Editing a nanobody against the roqA carrier domain

The target is the carrier domain of the nonribosomal peptide synthase roqA from Penicillium rubens.

Target sequence: KPTTEQERFVRASFATALSLNEEAIGMDDSFFALGGDSITAMRVLTLCRRRNMAISMQEFLSKNTVTLFCKHVILIQ

Starting nanobody, numbered sequentially along the chain: EVQLVESGGGLVQAGESLRLSCAASGSIANAQQVGWYRQPPGKQREGVAAILIGGVLFYAESVKGRFAISKANAKNTVYLQMNSLRPEDTAVYYCKVVRGFTSYWGQGTQVTVSS

Here is the predicted structure of the unmutated complex.
Amino acid sequence: KPTTEQERFVRASFATALSLNEEAIGMDDSFFALGGDSITAMRVLTLCRRRNMAISMQEFLSKNTVTLFCKHVILIQ
Amino acid sequence: EVQLVESGGGLVQAGESLRLSCAASGSIANAQQVGWYRQPPGKQREGVAAILIGGVLFYAESVKGRFAISKANAKNTVYLQMNSLRPEDTAVYYCKVVRGFTSYWGQGTQVTVSS
Repeated sequence: KPTTEQERFVRASFATALSLNEEAIGMDDSFFALGGDSITAMRVLTLCRRRNMAISMQEFLSKNTVTLFCKHVILIQ
Repeated sequence: EVQLVESGGGLVQAGESLRLSCAASGSIANAQQVGWYRQPPGKQREGVAAILIGGVLFYAESVKGRFAISKANAKNTVYLQMNSLRPEDTAVYYCKVVRGFTSYWGQGTQVTVSS
């Protein structure tokens, strides 16, 4: 379960991009195993950048769970 | 505008192998993604394997070490080699290609693994 504001927002972003209920998104579920692809991945990156959370597509491809995303995201000012 | 036709599905026993093929009507050499998704009975479609941007490989944890994705650009074909099949691999398998901002799907091929 998410424990931080960042984790809650990233989980919500996965859900929005995948058109799934947030409760269907486990913290350690791979974005691509949930049905994601490179188009929906770009949407996650775009949504998260609006909250000053940046990660490259290449990094997201390997850090593709909510937990891993949050551990590797860069906060930009 | 890209048509995808899957083949190679069927009924097999647990432990056996199958190779799926996905023939594309257009070039896949410059696709941003080629991949395989599956929909198990009564469940949502899930990602199985993909060749992503930069040649990065994705495999679902449940298939790592057993499945191998490849593509033959000269034949416009994507493959999924499925070894050591288990009953839980039973699903309709779909080929997907992403080019530009558009994804294309095949019609699906049934894989059934009996114990």

All structures and outcomes here are computed predictions, untested by experiment.

Q: Would Q33T/L52W/K96H strengthen how the binder grips the target?

A: No, the predicted grip is far weaker. In the starting design, binder Q33 in CDR1 hydrogen-bonds to target S38, L52 in CDR2 rests against target F32 and L61, and K96 in CDR3 forms a salt bridge with target D37. The variant cannot be placed reliably, so no single edit can be blamed. The starting design remains the incumbent, the best so far, on which the next variant is built.

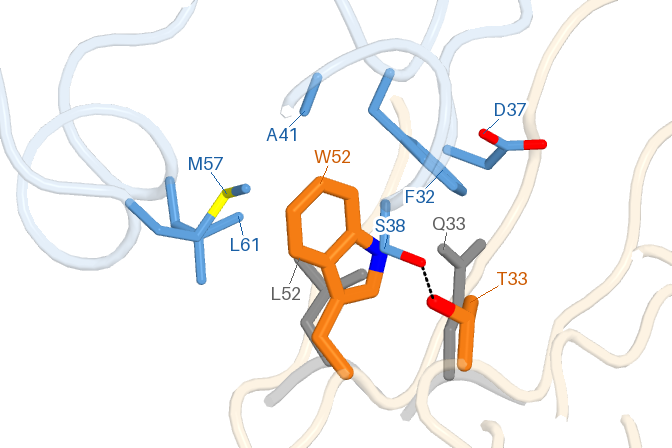
L52W and Q33T near target F32, D37, S38 and L61, with old side chains gray, new ones orange and target residues blue. Each close-up shows one of several predicted models, with close polar atoms joined by dashes; the text goes by what most predictions agree on, which may be fewer bonds.

Q: Would L52F/G100D/T102R make the binder better?

A: Probably, yes, and by a wide margin. Binder F52 keeps leucine's contacts with target F32 and L61 and also reaches S38. In CDR3, position 100 has no lasting contact and 102 only grazes target I39, before and after. A phenyl ring plausibly fills the hydrophobic patch better, though its effect is not isolated. All three edits pass into the new incumbent.

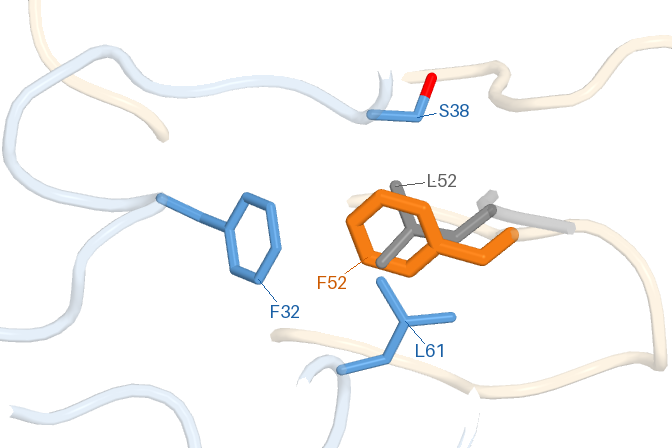
L52F beside target F32, S38 and L61.

Q: Does F52P/V98T/R102N make the binder stick better to the target?

A: No, predicted binding is far worse, with no dependable placement. Proline removes the aromatic ring and constrains the CDR2 backbone, while threonine adds a hydroxyl where binder V98 meets hydrophobic target I39. Either could hurt, and R102N cannot be excluded.

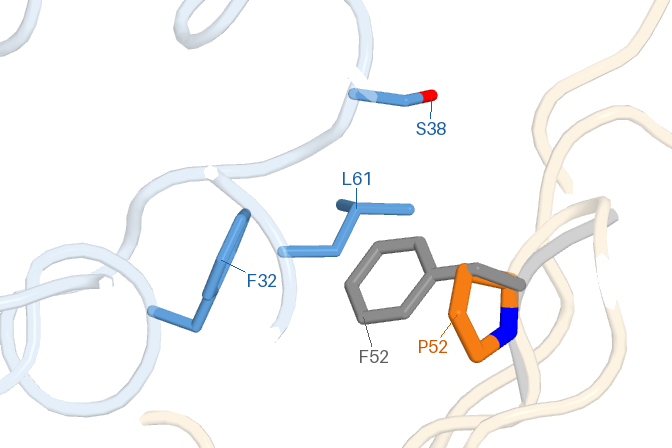
F52P laid onto the incumbent's pose, near target F32, S38 and L61.

Q: Would K96H/R102M tighten the binder's grip?

A: No, modelled binding stays roughly where it was, and the incumbent is kept. Binder H96 still lies against target D37, with a hydrogen bond replacing the salt bridge, and M102 skims target I39 as arginine does. A polar partner may be enough for D37, which suggests that K96H alone does not explain the first variant.

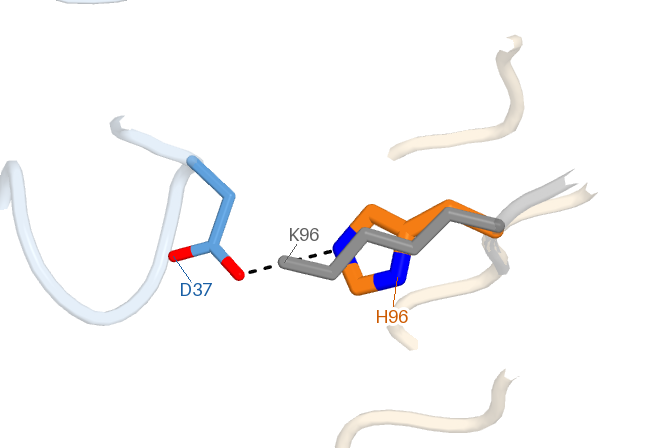
K96H beside target D37.

Q: Would Q32E/F52L/L57I improve the binder?

A: Probably not; it looks far worse. Binder L52 no longer reaches target S38, and the unedited Q33 loses a hydrogen bond to that serine. Binder position 32 still only brushes it, while 57 makes no stable contact. A looser hold around target S38 may contribute.

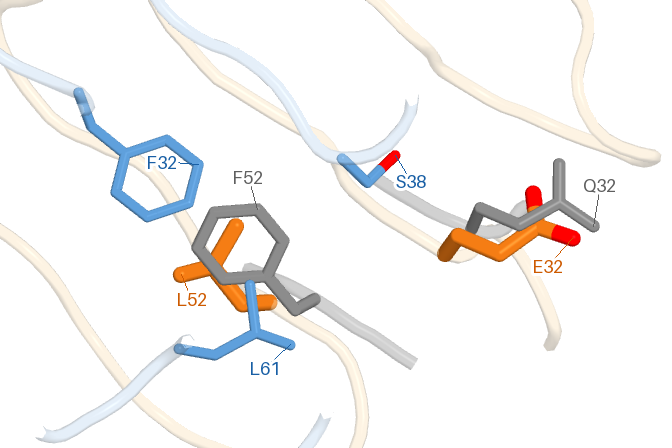
F52L and Q32E with target F32, S38 and L61.

Q: Does F52L/V56Q/R102D help the binder stick?

A: No, it makes computed binding much worse. Binder Q56 keeps valine's contact with target L61 and adds S62, but position 52 again loses target S38. Binder D102 remains at the fringe of target I39 with its charge reversed. The added contact apparently cannot offset the other changes.

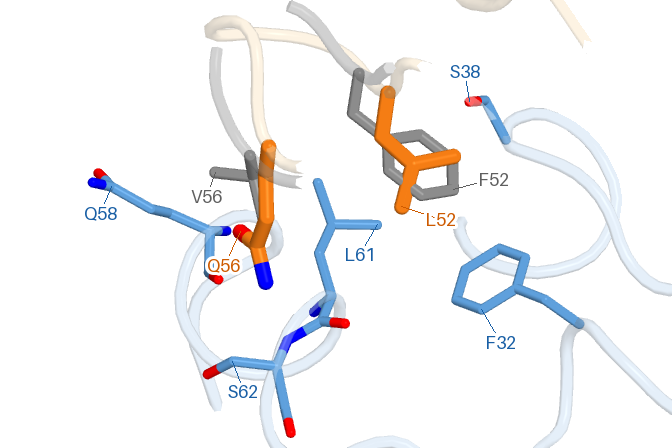
F52L and V56Q with target F32, S38, Q58, L61 and S62.

Q: Would F52V/F58V/F101V strengthen the binder's hold?

A: No, the expected hold is far weaker, and no trustworthy pose emerges. In the incumbent, F52 covers target F32, S38 and L61, F58 covers target S30, F32 and A33, and F101 meets target M42. Valine is hydrophobic too, but is probably too short to replace these rings all at once.

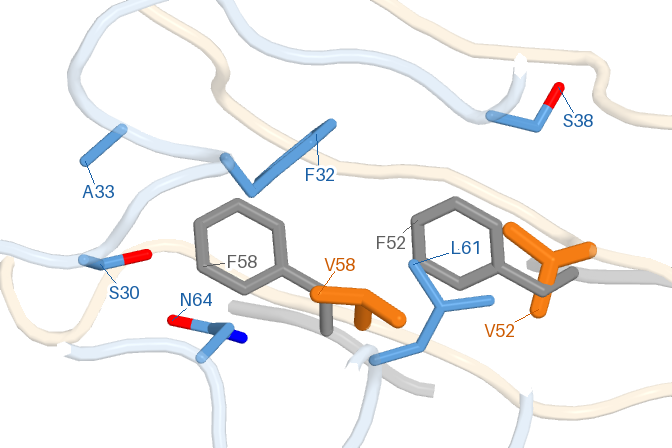
F58V and F52V near target S30, F32, A33 and L61.

Q: Would Q32H/V98L/R102D make a better binder?

A: Probably not; it looks much worse. Binder L98 keeps target I39 and extends to D37, H32 stays marginal at target S38, and D102 slips away from target I39. Binder Q33 also loses a hydrogen bond to target S38. The larger leucine may disturb this polar region, though the other edits could share the blame.

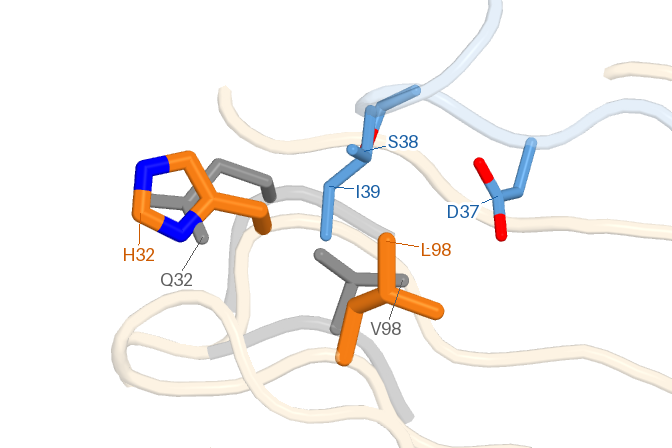
V98L and Q32H with target D37, S38 and I39.

Q: Does L57I/F101W make the binder stick better?

A: Yes, it improves predicted binding. Where binder F101 meets only target M42, tryptophan spans S38, I39 and M42. Elsewhere, binder V56 gains target Q58 and F52 gives up target S38. Since position 57 has no lasting contact either way, the broader indole ring is the likelier cause. Both edits are carried into the new incumbent.

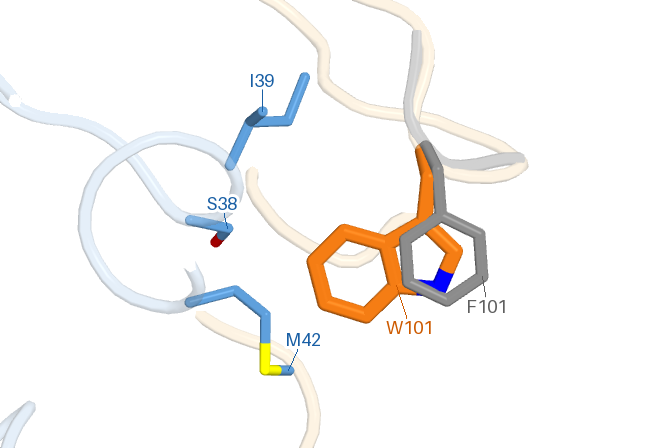
F101W beside target S38, I39 and M42.

Q: Would Q33N/F52L/W101D strengthen the grip on the target?

A: No, the modelled grip weakens sharply, and the variant's placement is uncertain. Asparagine may be too short for binder Q33's hydrogen bonds to target S38. Leucine removes the ring beside target F32 and L61, and aspartate brings a charge where tryptophan covers hydrophobic target I39 and M42. Their separate costs are unknown.

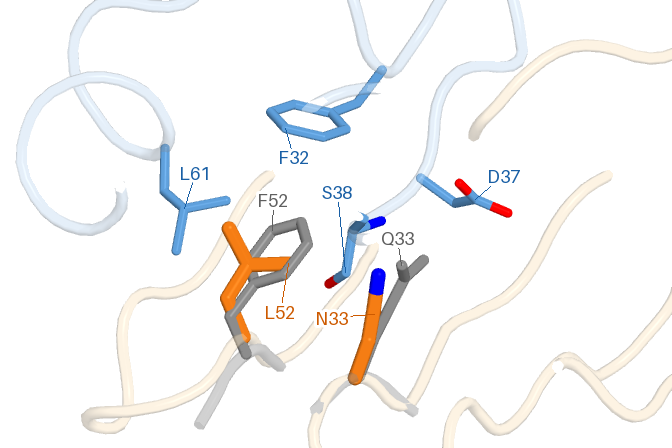
F52L and Q33N laid onto the incumbent's pose, near target F32, D37, S38 and L61.

Q: Would F52L/F58W make the binder better?

A: Probably not; it looks far worse. Binder L52 still meets target F32 and L61, while W58 retains target S30, F32 and A33 and adds a hydrogen bond to S30. These contacts do not explain the drop, and an extra hydrogen bond evidently guarantees nothing.

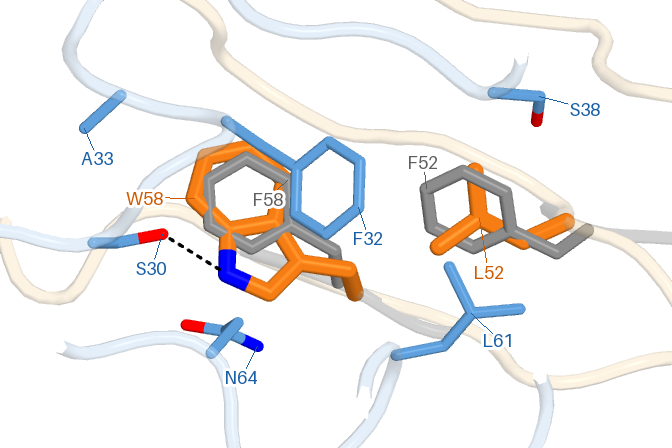
F58W and F52L near target S30, F32, A33 and L61.

Q: Does W101F/S103M help the binder cling to the target?

A: No, it makes predicted binding worse. Binder F101 retreats to target M42 alone, while M103 settles against target D37 and I39, which serine only grazes. Binder F52 regains target S38 and V56 loses target Q58. This reverses the shifts seen with L57I/F101W, supporting the inference that tryptophan's wider coverage matters.

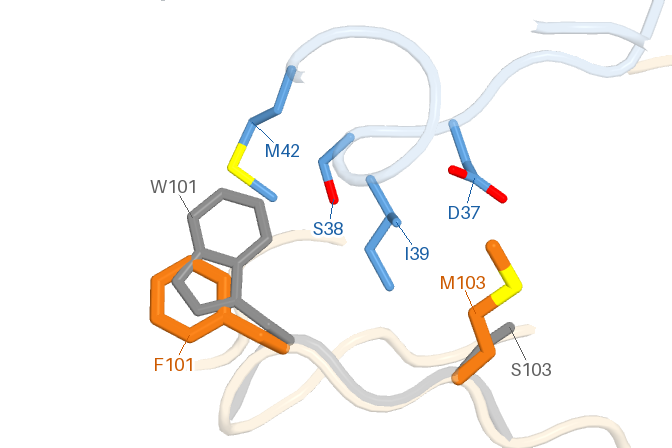
W101F and S103M with target D37, S38, I39 and M42.

Q: Would Q32E/F52L/R102V give a firmer grip?

A: No, the computed grip is much weaker. Binder E32 preserves the backbone hydrogen bond that the incumbent's Q32 makes to target S38, L52 keeps target F32 and L61, and V102 still brushes target I39. The contacts offer no explanation, but F52L again accompanies a large loss.

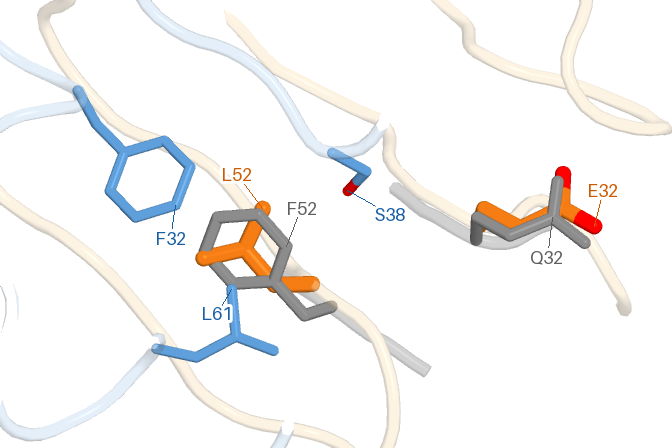
F52L and Q32E beside target F32, S38 and L61.

Q: Would V56N/R102K improve the binder?

A: Probably not; it looks unchanged, and the incumbent stays. Binder N56 keeps target L61 but loses Q58, while K102 preserves the positive charge and faint contact with target I39. Both positions seem to allow some variation.

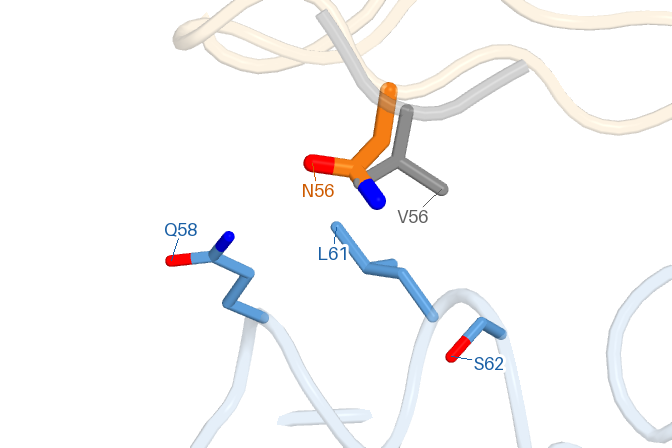
V56N beside target Q58, L61 and S62.

Q: Does F52L/G55D/W101S make the binder stick better?

A: No, expected binding is far worse. Binder L52 loses target F32, and the small S101 merely grazes target I39, abandoning S38 and M42. Binder Q33 loses a hydrogen bond to target S38, while position 55 remains without a stable contact. Uncovering both hydrophobic patches is a likely cause.

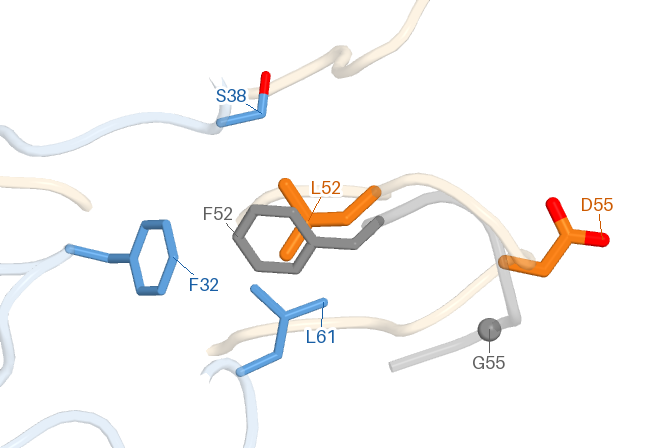
F52L and G55D with target F32, S38 and L61.

Q: Would F52L/V98L/R102Y strengthen the binder's hold?

A: No, the predicted hold weakens greatly. Binder L52 keeps target F32 and L61, and L98 adds target S38 to I39, but Y102 drifts from target I39 and V56 loses target Q58. These modest shifts hardly explain the loss, although both leucine edits also appear in earlier variants that fare badly.

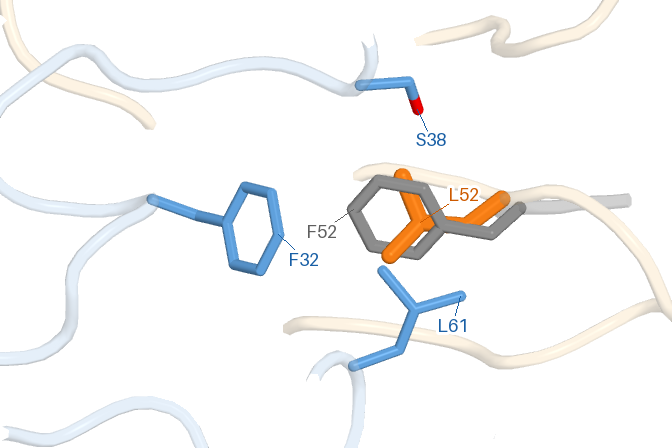
F52L near target F32, S38 and L61.

The best design overall carries L52F/L57I/G100D/F101W/T102R and is predicted to bind far better than the start.

Final sequence: EVQLVESGGGLVQAGESLRLSCAASGSIANAQQVGWYRQPPGKQREGVAAIFIGGVIFYAESVKGRFAISKANAKNTVYLQMNSLRPEDTAVYYCKVVRDWRSYWGQGTQVTVSS

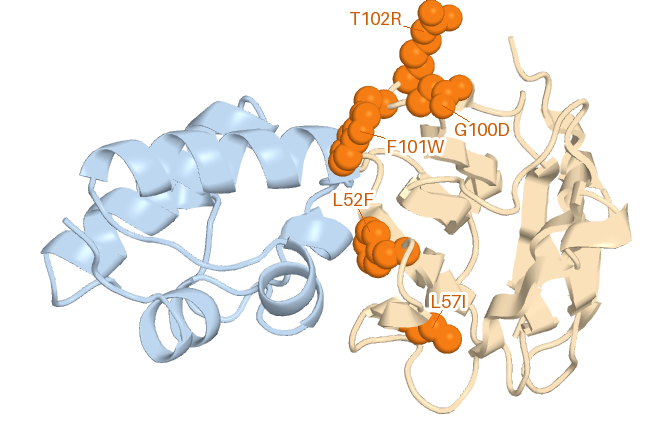
The final complex, with the target pale blue, the binder pale orange and side chains that differ from the start as orange spheres.

The predictions favor aromatic cover for this target's hydrophobic patches: binder F52 against target F32 and L61, F58 against target S30, F32 and A33, and W101 across target S38, I39 and M42, with the compact V98 beside target I39. Because the edits come in groups, each preference is an inference.

They also favor keeping the polar contacts. Binder Q33 and the Q32 backbone hydrogen-bond to target S38, and position 96 offers lysine or histidine to target D37. In the binder's framework, the unedited Y37 and G47 bond to the target backbone, the former at G36 and the latter at F32 and A33. Binder positions 56 and 102 appear more forgiving. The predictions argue against replacing F52, shrinking W101, shortening Q33 or enlarging V98, even when the variant gains a new contact.